Q: What surface does this minibinder cover on the LA2681-like HEPN domain-containing protein?

Target: MDSEKQFPTFDCMISNTQEPYDSEVENYFINAQYLAIELNNLRLLDREWSANYVKMIKFLSDLSDSIIYKKSPPSHDFLVDLAMGEETEDSSSERLLRSQNPLVGNLMRAALKARELMFWFVRLSKETRFAEGFNINSYEGLPFLRLVLVYRSIVLSK

Starting binder: MSDADREELRRLYRLEELVDDAPGGDLVREARIMRKLFRRFARRGGPVNPAIVQLLAYYPDLNDEVKEAIREFAEENPSAREALRILEEEERE

Here is the predicted structure of the unmutated complex.
């Protein structure tokens, strides 16, 4: 029986690097951990999508590792499939905020953190020590993660 | 990373600082704009800079000074120029 403990953890701080962090690097990784915590809460509460949240958490962990170890970013194909395969529905942030389904609020909070993580990512990319091999176009997975969370909240709000 | 790519990132960072002072984005509208931009760019067969897509998703909610700064950026950046054109189509819906 496979271990249900393959759940990724963020161990992306300085333990695996010999270079000192600055505040922008630390802020990105801390905010990635905040988002992973929100996704883990969703994994426990939105059980129909539990496997998807595990994949999202692994994506964030692998992305952080790729930044630290200067490797190719992880694939985000599953996020594209989730974000782009769903029919667009009429909705609004006001209607979602008034939903009686508490999962909608949790999803909107996670989507806000994904939005903020992209700000930290752009700030991180300004640091030249991460510039070797860096290509911001390779990190489009964060925008897709945000899309998936918003569209899941719309689906559950109905 | 080329010097041009590095300068583009610096300009994007400065634009995002201006957005940080403009509270009150609409997550659903932003997500719809981003999805439409990604679909239009995918149909044209090219990768799109995700930072530009994210920045332009805020565009309808920004004050006029910030919008003008973004329009000036778009005059020098073909991806941003195309994204603004798509935004004008979205606003008609």
């Amino acid at each position: 029986m496979d271990s249900e403990k393959q759940f990724p953890t963020f161990d992306c701080m300085i333990s695996n690097t010999q270079e000192p962090y600055d505040s922008e690097v630390e802020n990105y990784f801390i905010n990635a951990q905040y988002l992973a915590i929100e996704l883990n809460n969703l994994r426990l509460l939105d059980r129909e999508w539990s496997a998807n949240y595990v994949k999202m958490i692994k994506f964030l962990s692998d992305l952080s590792d790729s930044i630290i170890y200067k490797k190719s970013p992880p694939s985000h194909d599953f996020l594209v499939d989730l974000a782009m395969g769903e029919e667009t529905e009429d909705s609004s942030s006001e209607r979602l905020l008034r939903s009686q389904n508490p999962l909608v609020g949790n999803l909107m909070r996670a989507a806000l953190k994904a939005r903020e993580l992209m700000f930290w990512f752009v700030r991180l990319s300004k640091e030249t020590r991460f510039a070797e091999g860096f290509n911001i176009n390779s990190y489009e997975g964060l925008p897709f993660l945000r899309l998936v969370l918003v569209y899941r909240s719309i689906v559950l709000s109905k | 990373m080329s010097d041009a790519d590095r300068e583009e990132l610096r300009r994007l960072y400065r634009l995002e600082e201006l957005v940080d002072d403009a509270p009150g984005g609409d997550l659903v509208r932003e997500a719809r704009i981003m999805r439409k931009l990604f679909r239009r760019f995918a149909r044209r067969g090219g990768p799109v800079n995700p930072a530009i897509v994210q920045l332009l998703a805020y565009y309808p909610d920004l004050n006029d000074e910030v919008k003008e700064a973004i329009r000036e950026f778009a005059e020098e950046n073909p991806s941003a120029r195309e994204a603004l054109r798509i935004l004008e189509e979205e606003e008609r819906e």

A: It covers a helical face of hydrophobic patches and basic side chains, plus a neighbouring loop. All structures and outcomes here are computed predictions, with no experiment behind them. In what follows, residues numbered 80 or above are the target's, and the rest are the binder's.

Q: Arg14 has no steady contact, while Arg35 hydrogen-bonds to the Ala83 and Glu86 backbone and rests on Met84, Leu147 and Tyr151. What does Arg14Asp + Arg35Lys do?

A: By the model, this mutant is more likely to bind, and it becomes the running best. Lys35 keeps arginine's contacts, while Asp14 and Glu17 gain salt bridges to Lys126. That charge pairing may be the benefit, though neither edit is tested alone.

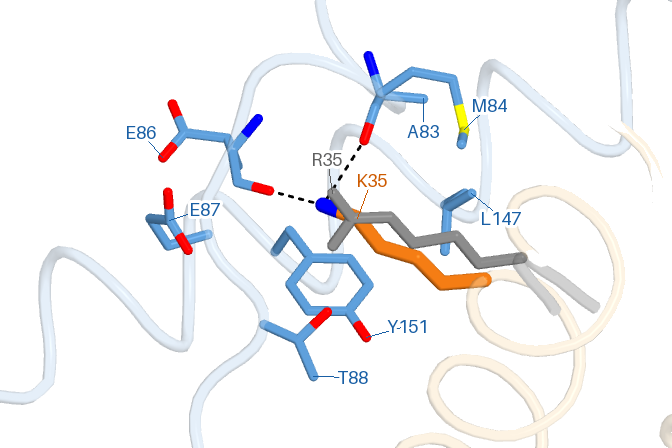
Arg35Lys near target Ala83, Glu86 and Tyr151, with the old side chain gray, the new one orange and target residues blue. Here and below, any dashes link polar atoms that lie close in one sampled model; the text goes by what most predictions agree on, which may be fewer bonds.

Q: Arg32 hydrogen-bonds to the Ser91 backbone, and Arg39 lies against Met84. What about Arg32Thr + Arg39Phe?

A: Binding is far less likely, by the model. The binder cannot be placed reliably, so there are no contacts to explain why.

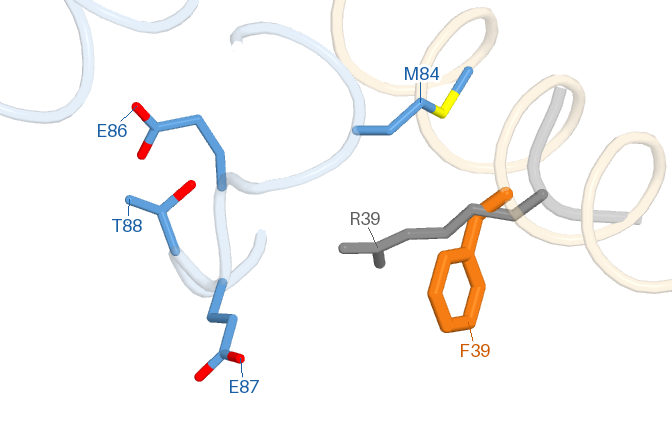
Arg39Phe near target Met84, Glu86 and Glu87.

Q: Glu16 touches Val122, and Asp20 meets Phe119 and pairs with Arg123. How does Glu16Leu + Asp20Ala fare?

A: The model finds it more likely to bind, and both edits carry forward. Leu16 and Ala20 still meet Val122 and Phe119. Removing two charges beside this hydrophobic patch plausibly outweighs the lost salt bridge.

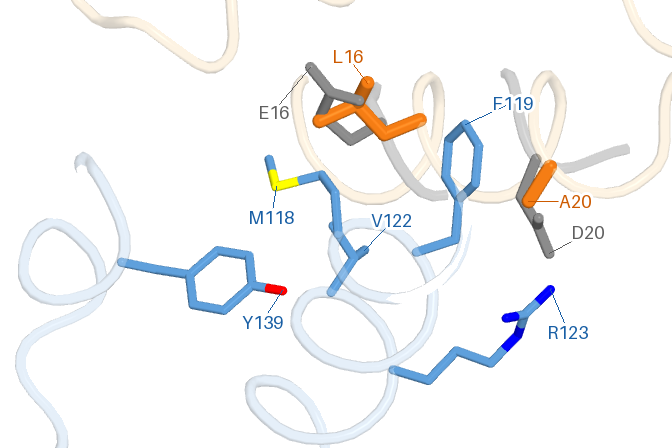
Glu16Leu + Asp20Ala near target Phe119, Val122 and Arg123.

Q: Glu17 leans on Arg123 and pairs with Lys126, while Asp26, in a loop, hydrogen-bonds to Ser93. What comes of Glu17Ile + Asp26Tyr?

A: It is predicted less likely to bind than the running best. Ile17 touches Val122 and Lys126, and Tyr26 only grazes Ser93, probably a poor trade for two polar bonds.

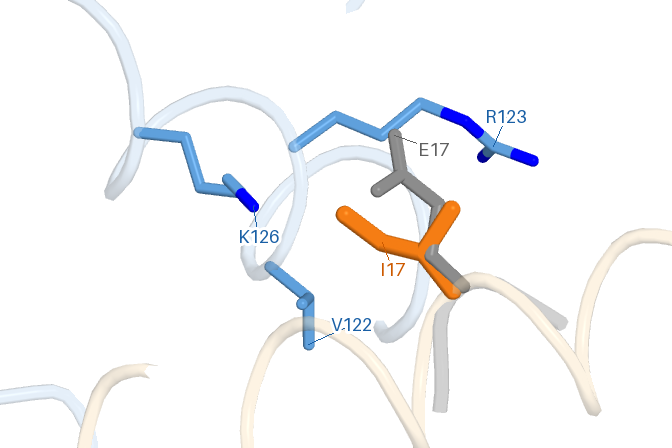
Glu17Ile near target Val122, Arg123 and Lys126.

Q: Ala20 sits on Phe119, and Arg32 now just brushes Asp90, Ser91 and Tyr151. And Ala20Tyr + Arg32Asp?

A: This mutant is less likely to bind, by the model. Tyr20 adds Met118 and Asp32 hydrogen-bonds to Tyr151, but Val19 and Tyr58 leave Phe119, and Asp21 loses Arg123. The large ring may displace its neighbours.

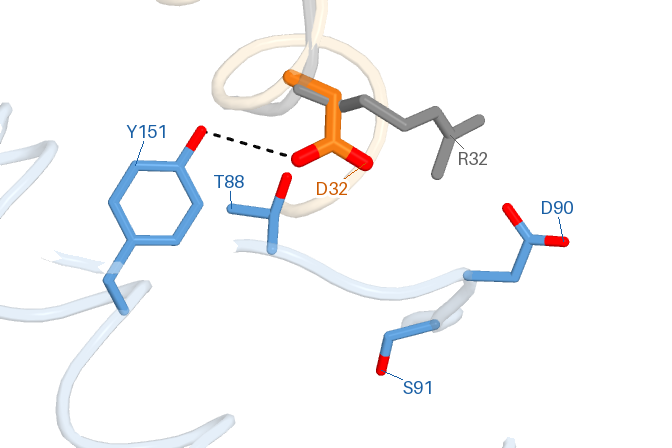
Arg32Asp near target Asp90, Ser91 and Tyr151.

Q: Asp21 forms a salt bridge with Arg123, as Glu30 does with Arg115 and Arg146. What happens with Asp21Ser + Glu30His?

A: The model makes binding far less likely. Ser21 has no steady partner, and His30 meets only Arg146, with a hydrogen bond. These arginines seem to need negative charge opposite them.

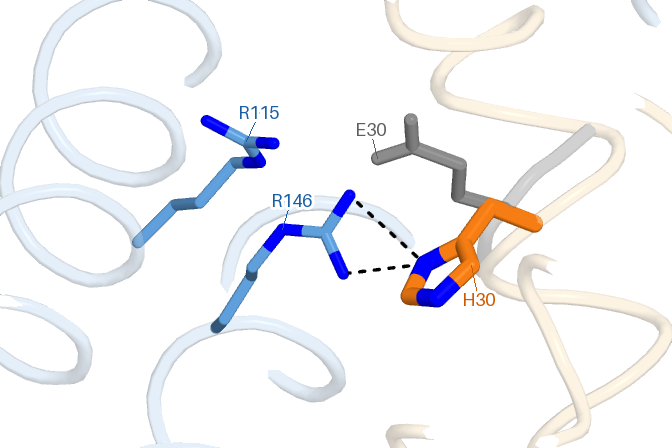
Glu30His near target Arg115 and Arg146.

Q: Asp26 bonds to Ser93, and Ala31, in the second helix, faces Val150. What about Asp26Tyr + Ala31Val?

A: It is far less likely to bind in the prediction. Tyr26 loses the hydrogen bond. Val31 adds Leu147 and Tyr151, yet Leu27 leaves Leu112 and Val28 leaves Ser93, suggesting that the added bulk disturbs a close fit.

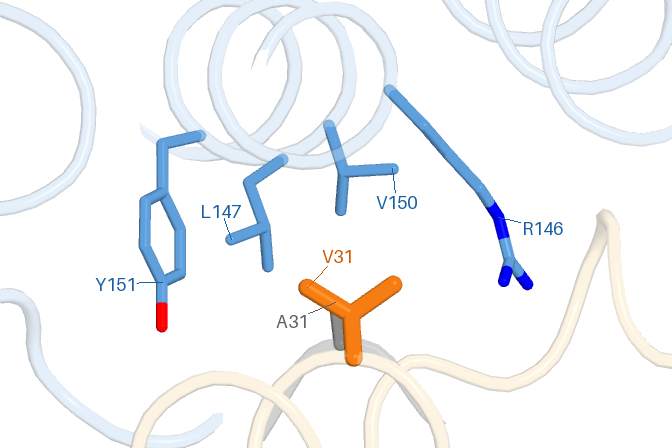
Ala31Val near target Leu147, Val150 and Tyr151.

Q: Lys35 bonds to the Ala83 and Glu86 backbone, and Gln54, in the third helix, touches Met118 and Pro143. How does Lys35Gln + Gln54Met do?

A: Binding becomes less likely, by the model. Gln35 bonds to Tyr151 instead, and Met54 adds Tyr139 without evident payoff. The contacts do not settle which edit is responsible.

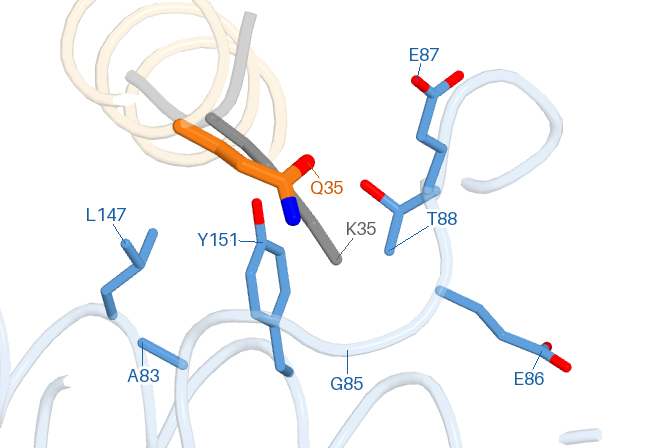
Lys35Gln near target Ala83, Glu86 and Tyr151.

Q: With Asp21 paired to Arg123 and Lys35 on that same backbone, what does Asp21Ser + Lys35His do?

A: The model rates it far less likely to bind. His35 swaps the backbone bonds for one to Tyr151, Ser21 loses Arg123, and Arg39 loses its bridge to Glu87. Both mutants carrying Ser21 fall sharply, which implicates that edit without isolating it.

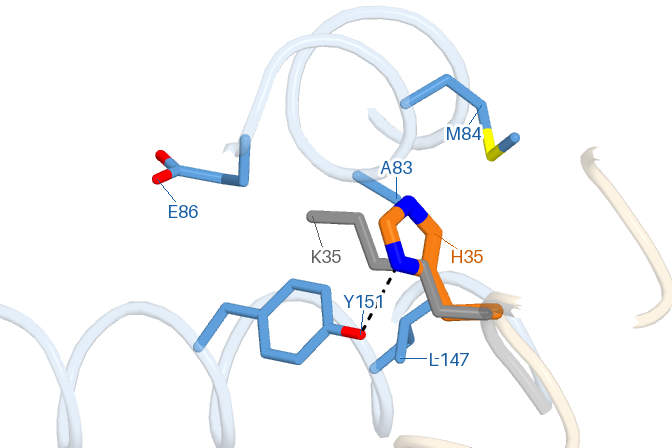
Lys35His near target Met84, Leu147 and Tyr151.

Q: Leu9 rests on Ile136, and Ala51 has no steady contact. What of Leu9Trp + Ala51Leu?

A: By the model, it is about as likely to bind, so the running best stays. Trp9 adds Phe130 and Leu51 reaches Met118, but the extra hydrophobic contact brings no clear gain.

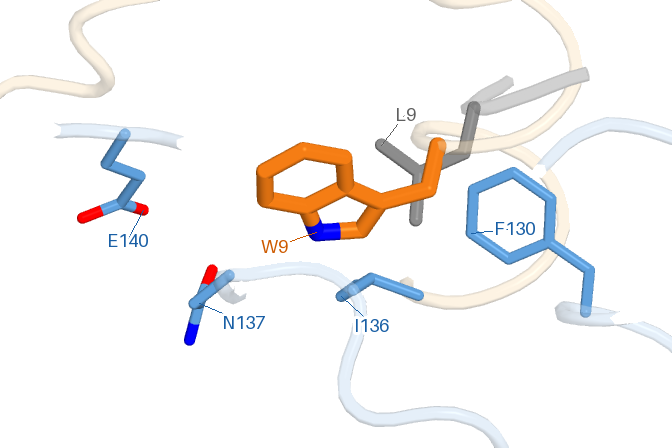
Leu9Trp near target Phe130 and Ile136.

Q: Asp26 bonds to Ser93, and Arg32 skims Asp90, Ser91 and Tyr151. How about Asp26Pro + Arg32Met?

A: That mutant is modelled as less likely to bind. Met32 lies against Asp90, while Pro26 scarcely meets Ser93. As with tyrosine at 26, the missing hydrogen bond is a plausible cost.

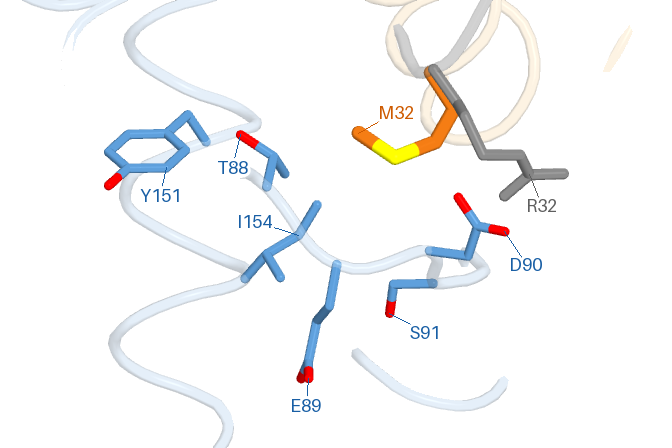
Arg32Met near target Asp90, Ser91 and Tyr151.

Q: Glu17 pairs with Lys126, and Gln54 contacts Met118 and Pro143. What follows from Glu17Leu + Gln54Gly?

A: The predicted chance of binding drops. Leu17 lies along Val122, Arg123 and Lys126 but cannot form a salt bridge, and Gly54 has no steady contact. Either loss could matter, and glycine may also loosen the helix.

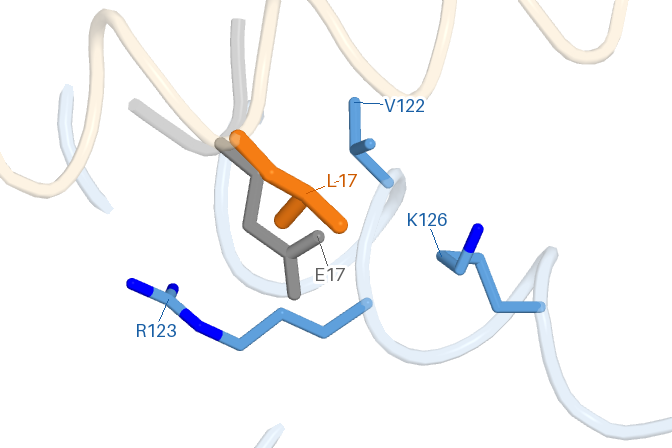
Glu17Leu near target Val122, Arg123 and Lys126.

Q: Lys35 holds the Ala83 and Glu86 backbone, while Tyr58 touches Arg115 and Phe119 and hydrogen-bonds to Arg146. And Lys35Leu + Tyr58Phe?

A: The modelled likelihood of binding is essentially unchanged, and neither edit is kept. Leu35 settles against Leu147 and Tyr151, Phe58 retains only Phe119, and Arg39 picks up the Glu86 backbone. Lysine's hydrogen bonds therefore look replaceable.

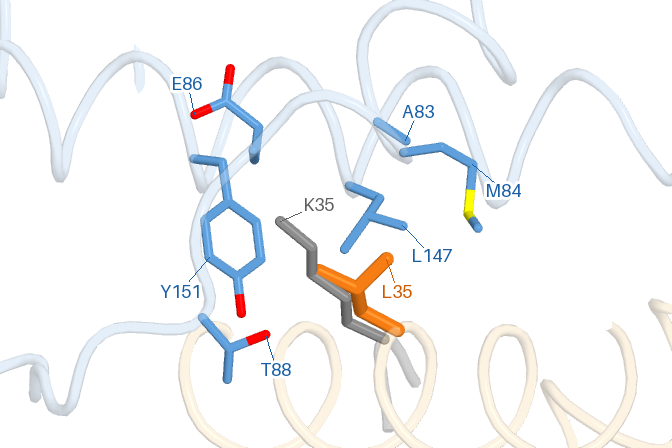
Lys35Leu near target Glu86, Leu147 and Tyr151.

Q: Leu9 touches Ile136, and Phe38 sits among Met84, Phe144 and Leu147. What does Leu9Phe + Phe38Tyr give?

A: A design more likely to bind, by the model, and a new running best. Phe9 keeps Ile136, and Tyr38 keeps Met84 and Phe144. Elsewhere, the backbones of Ala20 and Gly24 gain hydrogen bonds to Arg123 and Arg115, respectively, so the benefit may come from a shift in seating.

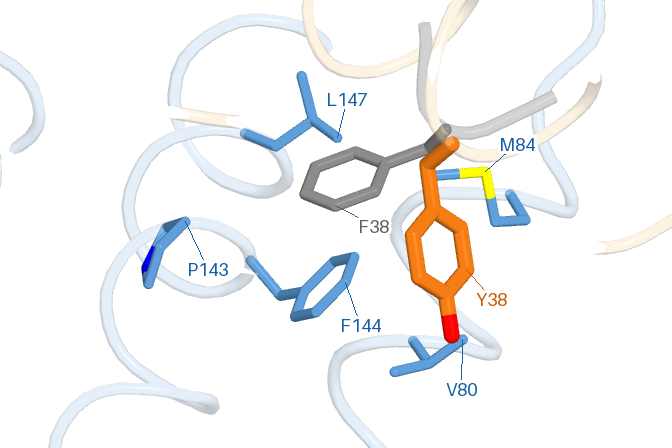
Phe38Tyr near target Met84, Phe144 and Leu147.

Q: Met34 lies on Phe144 and Leu147, and Ala51 now touches Tyr139. How does Met34Glu + Ala51Pro compare?

A: Binding is predicted to be far less likely. Glu34 trades its hydrophobic contacts for a salt bridge with Arg146, and Pro51 adds Ile136. Charge beside a nonpolar patch may be costly, as may proline in a helix.

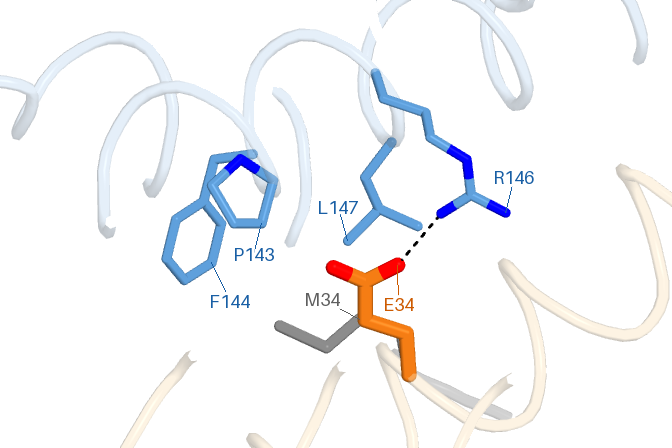
Met34Glu near target Phe144, Arg146 and Leu147.

Q: Glu17 pairs with Lys126, and Asn49, in a loop, grazes Glu140. What about Glu17Leu + Asn49His?

A: By the model, it is far less likely to bind. Leu17 spreads over Val122, Arg123 and Lys126, His49 has no steady contact, and Asp21 loses Arg123. Weaker charge pairing along the first helix is a likely contributor.

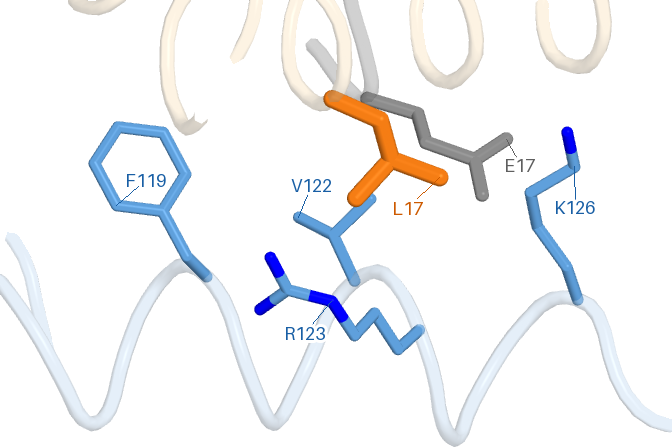
Glu17Leu near target Phe119, Val122, Arg123 and Lys126.

Q: With Glu17 on Lys126 and Ala51 on Tyr139, what does Glu17Leu + Ala51Pro do?

A: The model judges binding far less likely. Leu17 again exchanges a salt bridge for packing, Pro51 adds Ile136, and the Ala20 backbone loses Arg123. Every mutant replacing Glu17 falls behind, which suggests its charge matters, though each carries another edit.

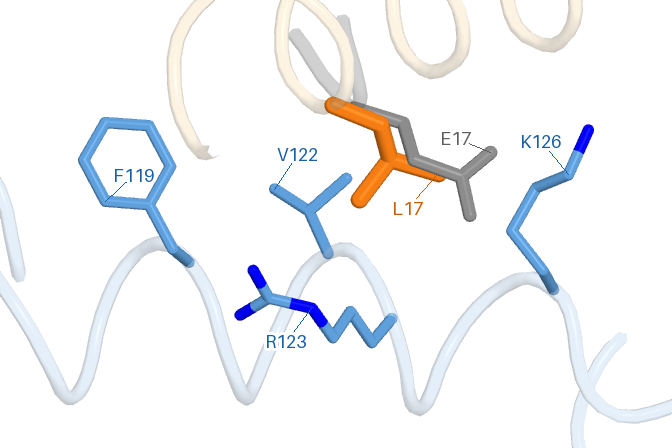
Glu17Leu beside target Val122, Arg123 and Lys126.

Q: Which design is best overall?

A: It carries Leu9Phe + Arg14Asp + Glu16Leu + Asp20Ala + Arg35Lys + Phe38Tyr and is far more likely to bind than the start, by the model, with a confidently predicted interface.

Final binder: MSDADREEFRRLYDLLELVADAPGGDLVREARIMKKLYRRFARRGGPVNPAIVQLLAYYPDLNDEVKEAIREFAEENPSAREALRILEEEERE

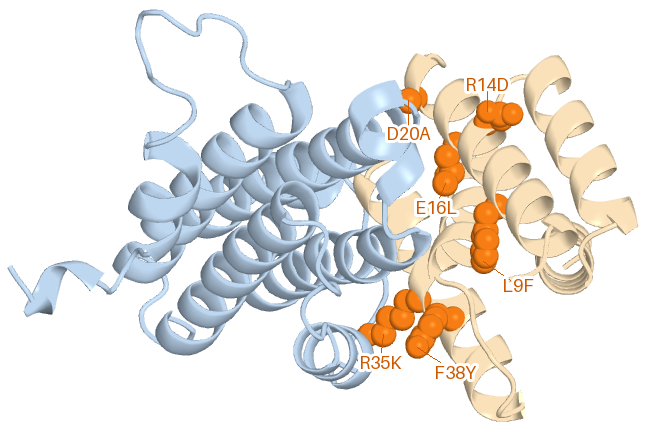
The whole final complex, with the target pale blue, the binder pale orange and side chains that differ from the start as orange spheres.

Q: What does this target want from a binder?

A: The edits come in pairs, so single positions are inferences. The predictions favor acids facing its basic residues: Asp14 and Glu17 at Lys126, Asp21 at Arg123, and Glu30 at Arg115 and Arg146. They also favor Asp26 as a hydrogen-bond partner for Ser93, and keeping Arg32 and Arg39 beside the acidic loop.

On the hydrophobic patches, they favor Leu16 at Val122, Met34 at Phe144 and Leu147, aromatic rings at 9 and 38, and small alanines at 20 and 31. Position 35 appears to accept lysine or leucine more readily than glutamine or histidine. They disfavor stripping those paired acids, crowding the alanine sites, charging position 34, or putting proline at 51 or glycine at 54, even when the mutant gains new contacts.